The target is a transposase of the IS204/IS1001/IS1096/IS1165 family, from Micrococcales.

Target sequence: MPDATRCAAARPRSAVYCDRCDLLVGLDGLRVAGVERRGDGVLVIDAESPPGPVGCPECGVVAESAGRKVLVLTDAPMGGTPVRVRWRKRRWRCRQDGCGVRSFTEQNPAVAAANKALTARAVAWAVAQMRRETWIVSD

Starting minibinder, the first template: DIEEEIKKRIKIALKKLKKGTSKALMRLITDNLRVFADLYKEGDNIQVVLTIKDLKKNEYSHKSFTISKKGAEPELFKKILEEVKEVLR

All structures and the effects of all swaps are inferred from computed predictions rather than measured.

## Mutant 1: positions 38 and 62

The binder takes D to L at position 38 and H to M at position 62, and predicted binding is much weaker. L38 keeps the contact with target V62, while M62 leaves target V54 for W92, F104, E106 and a backbone hydrogen bond with Q107. Binder R27 and E59 lose target C59 and P109, respectively, losses that may outweigh the gains.

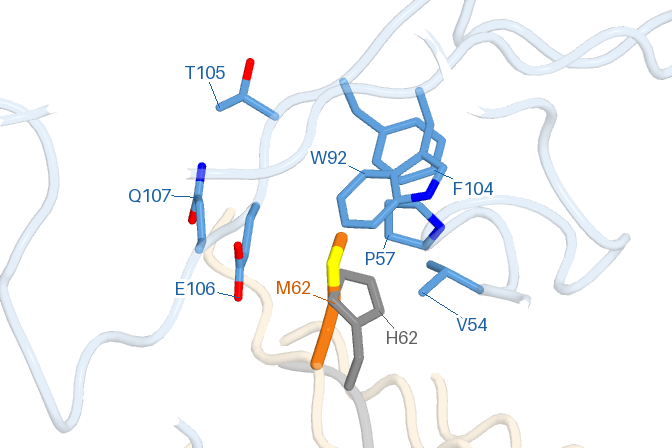
H to M at position 62, old side chain gray and new orange, with target V54, W92, F104 and Q107 in blue. These views use one predicted model apiece and draw its polar contacts as dashes; the text counts only contacts that most of the models share.

## Mutant 2: positions 38 and 62

With D to W at position 38 and H to L at position 62, the modelled interface deteriorates sharply. The old residues touch target V62 and V54, respectively. Hydrophobic replacements might seem suited to valines, yet this binder cannot be placed reliably.

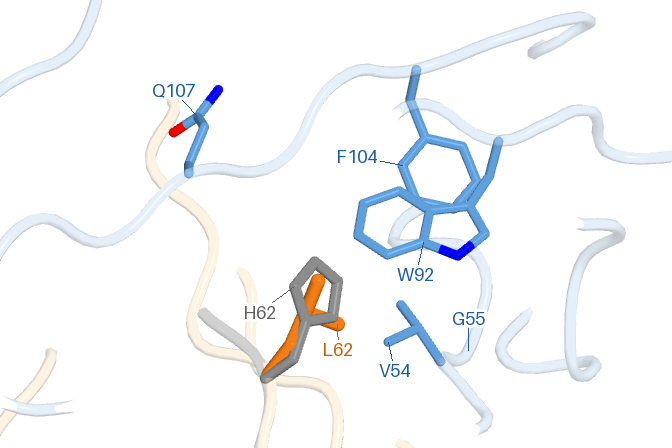
H to L at position 62, overlaid on the template's pose near target V54 and F104.

## Mutant 3: positions 25, 58, 60 and 62

Swapping L to V at position 25, N to Q at position 58, Y to S at position 60 and H to W at position 62 is expected to hurt badly. No dependable pose emerges. Binder Y60 lies against target P57, F104, T105 and Q107 in the template, so losing its ring is one plausible cause.

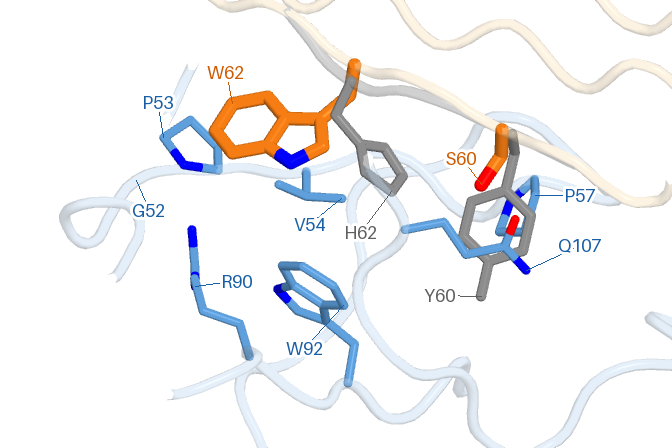
Y to S at position 60 and H to W at position 62, overlaid on the template's pose near target V54, P57 and Q107.

## Mutant 4: positions 34 and 59

After R to E at position 34 and E to D at position 59, predicted binding is greatly reduced and the pose is uncertain. Template R34 forms a salt bridge with target E58, which a glutamate would probably repel. Shortening binder E59 may also cost its contact with target P109.

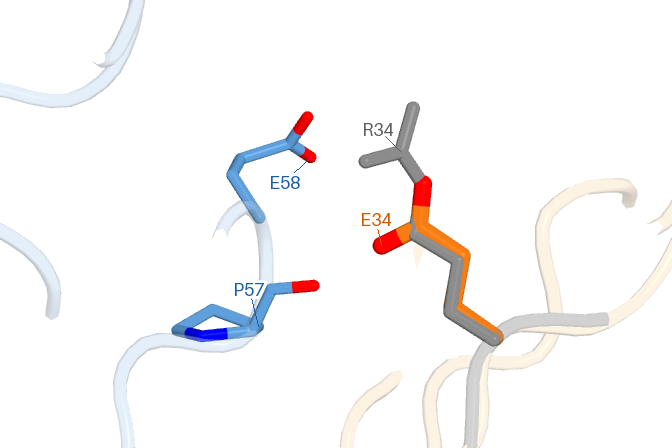
R to E at position 34, overlaid on the template's pose beside target P57 and E58.

## Mutant 5: positions 38 and 60

D to M at position 38 and Y to R at position 60 make the modelled interaction far weaker, with no trustworthy placement. Template D38 touches target V62, and template Y60 both covers target P57 and F104 and hydrogen-bonds to the T105 backbone. Flexible, charged arginine likely imitates the tyrosine poorly.

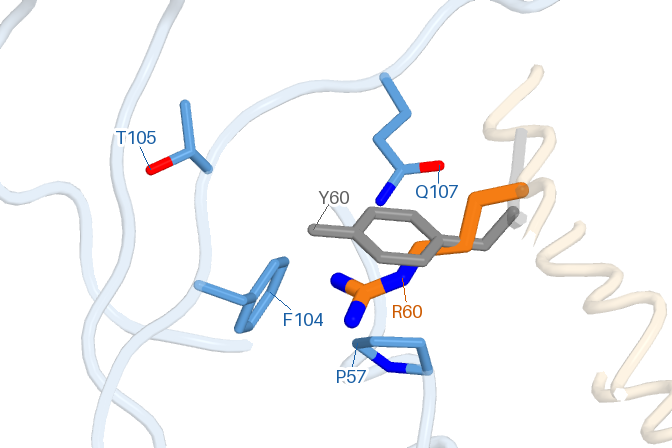
Y to R at position 60, overlaid on the template's pose near target P57, F104 and T105.

## Mutant 6: positions 42 and 61

With E to Q at position 42 and S to F at position 61, the modelled interface improves. Position 42 has no lasting target contact either way. Binder S61 only grazes target Q107 and P109, whereas F61 rests against P109. Aromatic rings pair well with proline, which may explain the gain. Both swaps enter the template.

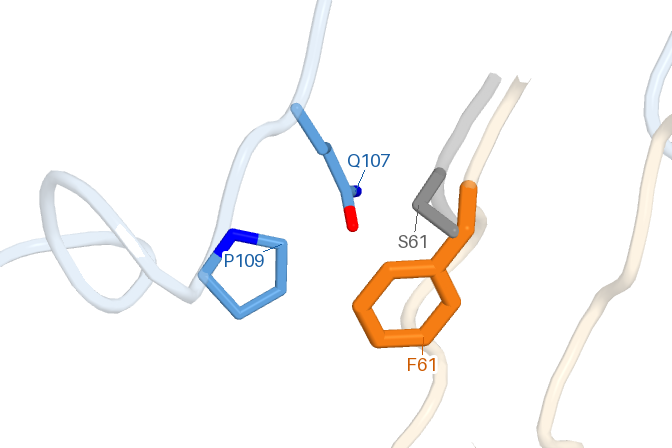
S to F at position 61, with target Q107 and P109.

## Mutant 7: positions 27 and 62

R to E at position 27 and H to S at position 62 leave predicted binding much weaker. S62 stays on target V54 and adds a hydrogen bond to the G55 backbone, but position 27 loses its bond to the target C59 backbone. Binder L25 also leaves target G60, and binder K53 loses its salt bridge to target E58. Negative charge may be unwelcome near this loop.

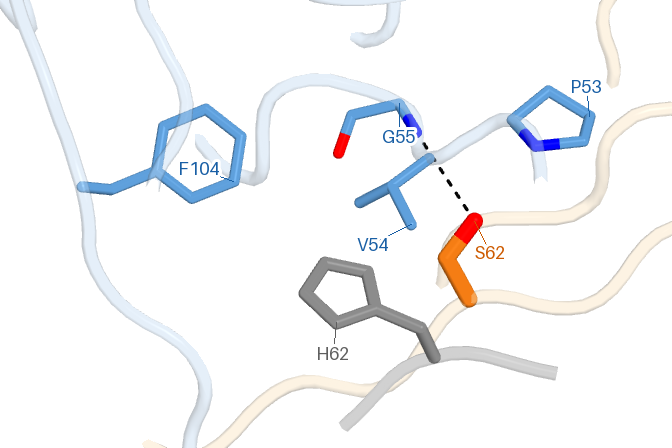
H to S at position 62, with target V54 and G55.

## Mutant 8: positions 36 and 61

This mutant carries F to M at position 36 and F to L at position 61, and the modelled interface deteriorates severely, leaving no reliable pose. Template F36 covers target E58, C59 and G60, and template F61 meets target P109. Aliphatic chains may fit these surfaces less well than flat rings.

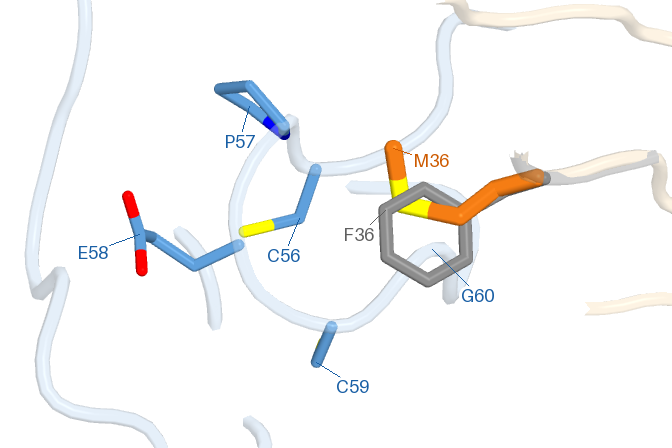
F to M at position 36, overlaid on the template's pose along target C56 to G60.

## Mutant 9: positions 36, 38, 59 and 60

Together, F to Y at position 36, D to N at position 38, E to K at position 59 and Y to H at position 60 greatly reduce predicted binding. Y36 and N38 gain hydrogen bonds to the target backbone at E58 and G60. However, position 60 loses target F104 and T105, position 59 loses target P109, and binder L25 and R27 lose target G60 and C59. The added bonds apparently do not compensate.

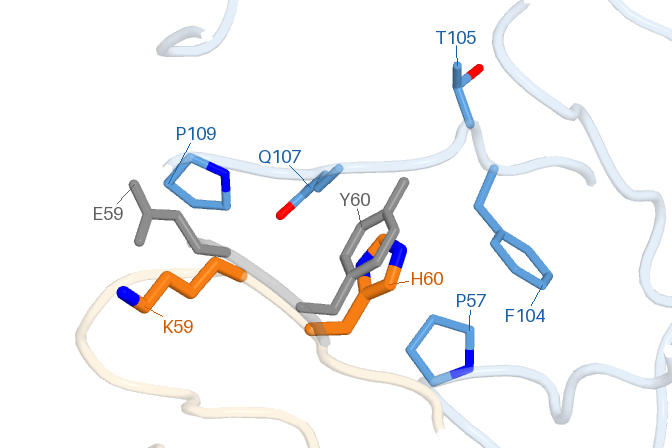
Y to H at position 60 and E to K at position 59, with target F104, T105, Q107 and P109.

## Mutant 10: positions 34 and 38

R to Y at position 34 with D to F at position 38 is expected to hurt greatly. The binder adopts a different pose: instead of target E58 and V62, Y34 meets target M130 and T134, and F38 meets target W125 and Q129. Trading charges for rings may favor this other surface.

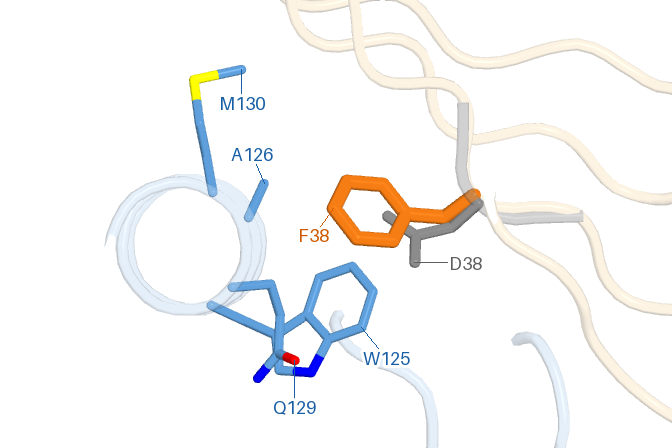
D to F at position 38, with the old binder overlaid on the new pose near target W125 and Q129.

## Mutant 11: positions 38 and 59

Given D to L at position 38 and E to G at position 59, the modelled interaction gets much weaker. The old residues touch target V62 and P109, and the new placement is too doubtful to interpret. Leucine cannot make side-chain hydrogen bonds, and glycine may loosen the binder's fourth strand.

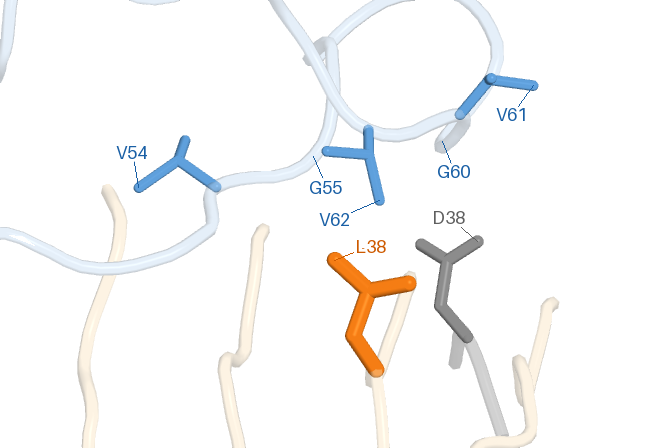
D to L at position 38, with target G60, V61 and V62.

## Mutant 12: positions 34 and 38

With R to K at position 34 and D to N at position 38, predicted binding is stronger. K34 retains the salt bridge and hydrogen bond to target E58. N38 still touches target V62 and now bonds to the G60 backbone, plausibly because an amide can donate a hydrogen bond where a carboxylate cannot. Binder F36 also reaches target P57. The template takes both swaps.

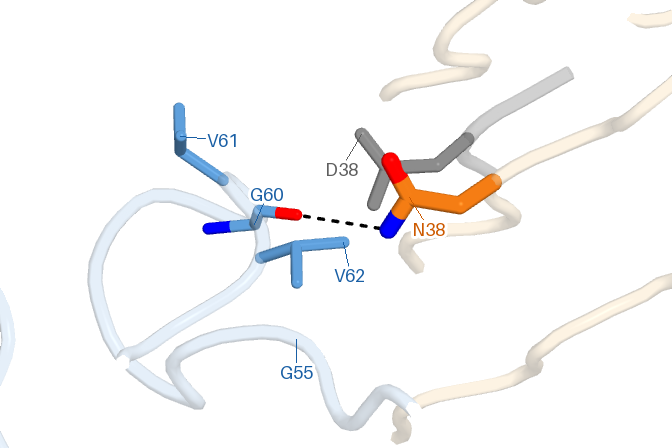
D to N at position 38, with target G60 and V62.

## Mutant 13: positions 34 and 59

K to R at position 34 and E to R at position 59 reduce predicted binding. R34 keeps the salt bridge with target E58, and R59 stays against target P109. Binder F36 loses target P57, while binder V49 and T51 gain contacts. These shifts do not clearly explain the decline.

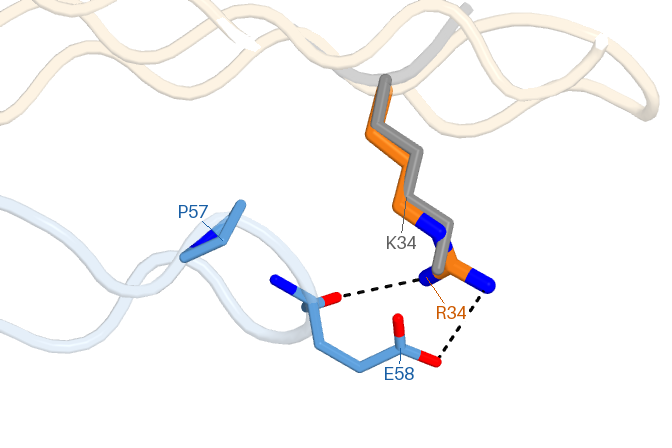
K to R at position 34, with target P57 and E58.

## Mutant 14: positions 36 and 59

Following F to I at position 36 and E to N at position 59, the modelled interface deteriorates sharply and the binder has no settled placement. Template F36 spans target P57 to G60, a stretch that branched isoleucine may cover poorly. Disturbing position 59 beside target P109 could contribute.

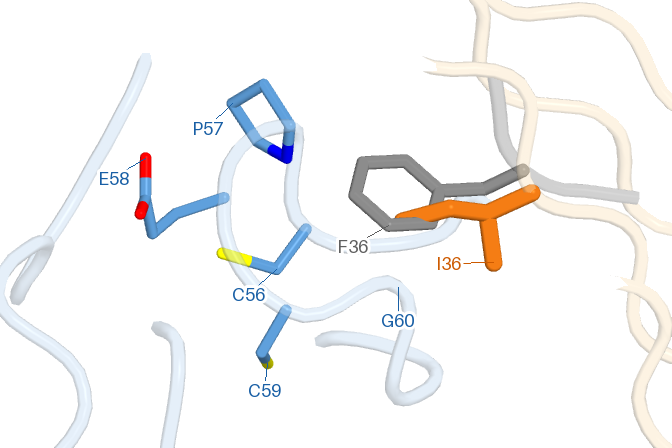
F to I at position 36, with target C56 to G60.

## Mutant 15: positions 34, 36, 38 and 51

The swaps are K to S at position 34, F to M at position 36, N to Y at position 38 and T to V at position 51, and predicted binding is far weaker. No credible pose remains. Template K34, N38 and T51 hydrogen-bond to the target backbone at E58, G60 and G55, and binder F36 covers the same loop, so much of that grip is probably removed.

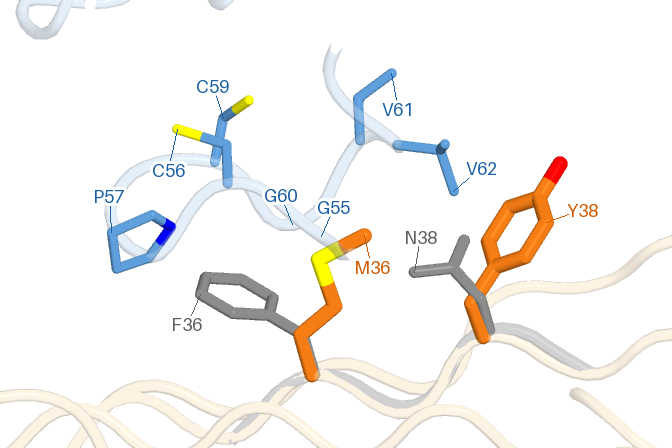
F to M at position 36 and N to Y at position 38, overlaid on the template's pose near target C59, G60 and V62.

## Mutant 16: positions 53 and 62

K to V at position 53 and H to Q at position 62 weaken the modelled interaction. Q62 keeps target V54 and adds a bond to the G55 backbone. V53 still touches target P57 but cannot form the salt bridge with E58, a likely cost. Binder T51 also slips off target P57.

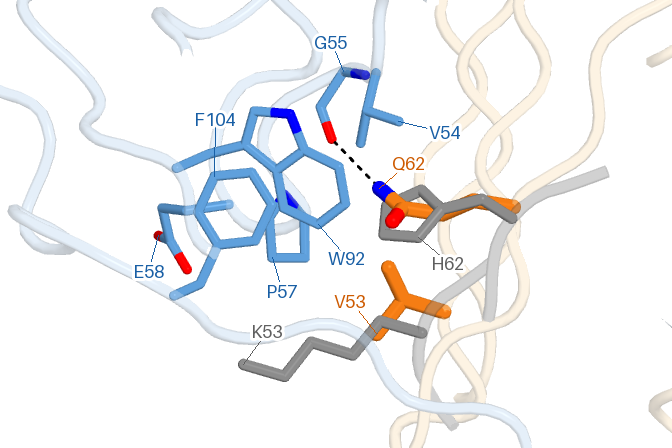
H to Q at position 62 and K to V at position 53, with target V54, G55, P57 and E58.

## Mutant 17: positions 36 and 53

With F to L at position 36 and K to R at position 53, predicted binding is sharply reduced. R53 preserves lysine's contacts, while L36 keeps target P57, C59 and G60 but loses E58. The contact change is small for so large a drop, though the other swaps at position 36 also point to the phenylalanine.

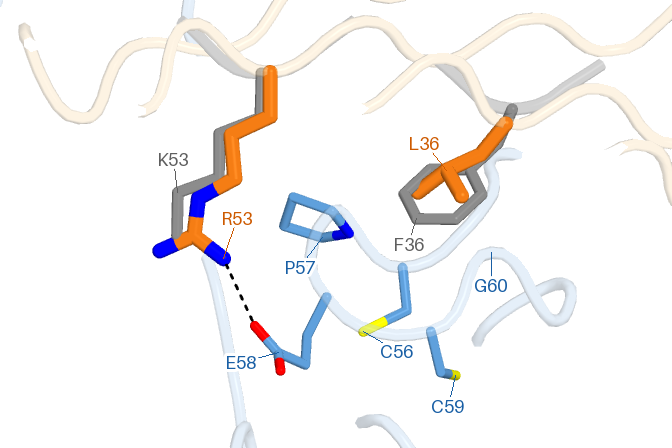
F to L at position 36 and K to R at position 53, with target C56 to G60.

## Mutant 18: positions 21, 25, 59 and 62

Combining T to E at position 21, L to R at position 25, E to T at position 59 and H to S at position 62 is expected to hurt. E21 makes no lasting contact, T59 keeps target P109, and S62 bonds to the target G55 backbone. R25 leaves target G60 and takes over binder R27's bond to target C59. Binder F36 and T51 both lose target P57, perhaps outweighing gains nearby.

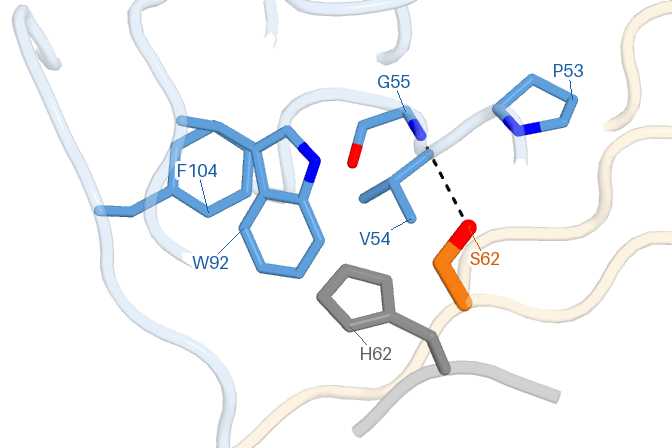
H to S at position 62, with target P53, V54 and G55.

## Mutant 19: positions 47, 62, 69 and 89

Q to L at position 47, H to S at position 62, K to A at position 69 and R to Q at position 89 make the modelled interaction stronger. L47 just brushes target P53, S62 stays on target V54, and loop positions 69 and 89 have no stable target contact. Binder Y40, V49 and T51 gain contacts with target V62, V54 and G55, respectively, suggesting a closer fit. S62 also appears in mutants 7 and 18, so it cannot simply take the credit. All four swaps are kept.

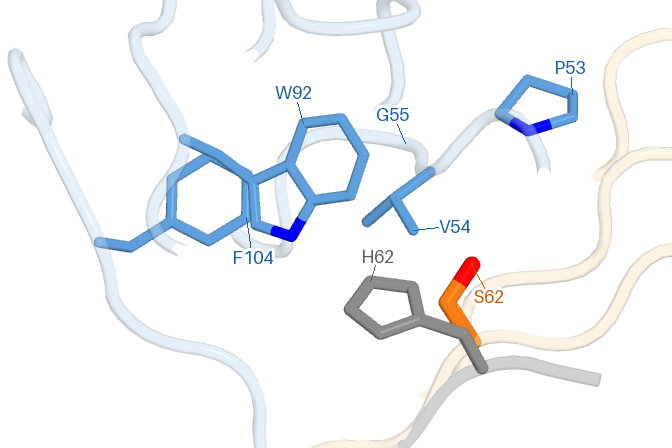
H to S at position 62, with target P53, V54, W92 and F104.

## What the predictions favor

Mutant 19, which also carries the swaps of mutants 6 and 12, is the best design, with much stronger predicted binding than the start and a confidently modelled interface.

Final sequence: DIEEEIKKRIKIALKKLKKGTSKALMRLITDNLKVFANLYKQGDNILVVLTIKDLKKNEYFSKSFTISAKGAEPELFKKILEEVKEVLQ

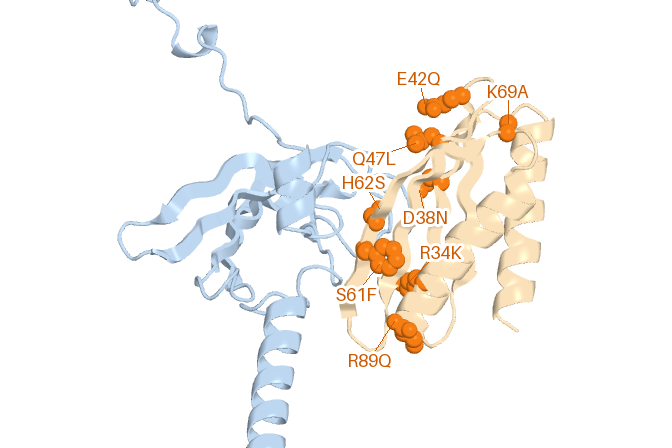
The final complex, with the target pale blue, the binder pale orange and side chains that differ from the start as orange spheres.

No swap is tested alone, so preferences at single positions are inferences. The predictions favor binder strands that hold the target loop from P53 to V62. Binder F36 covers that loop, lysines at positions 34 and 53 pair with target E58, and binder R27, N38 and T51 hydrogen-bond to the target backbone at C59, G60 and G55. Binder L25, Y40 and V49 add nonpolar contact, and a small serine is enough at position 62. Alongside, binder Y60 bridges target P57 and the F104 to Q107 segment, and the predictions favor keeping binder E59 and F61 near target P109.

They disfavor replacing F36 or Y60, even with similar residues, placing acids at positions 27 or 34, putting hydrophobic or aromatic side chains at position 38, and removing the positive charge at positions 34 or 53. An extra hydrogen bond is not expected to help when it comes at the cost of these contacts.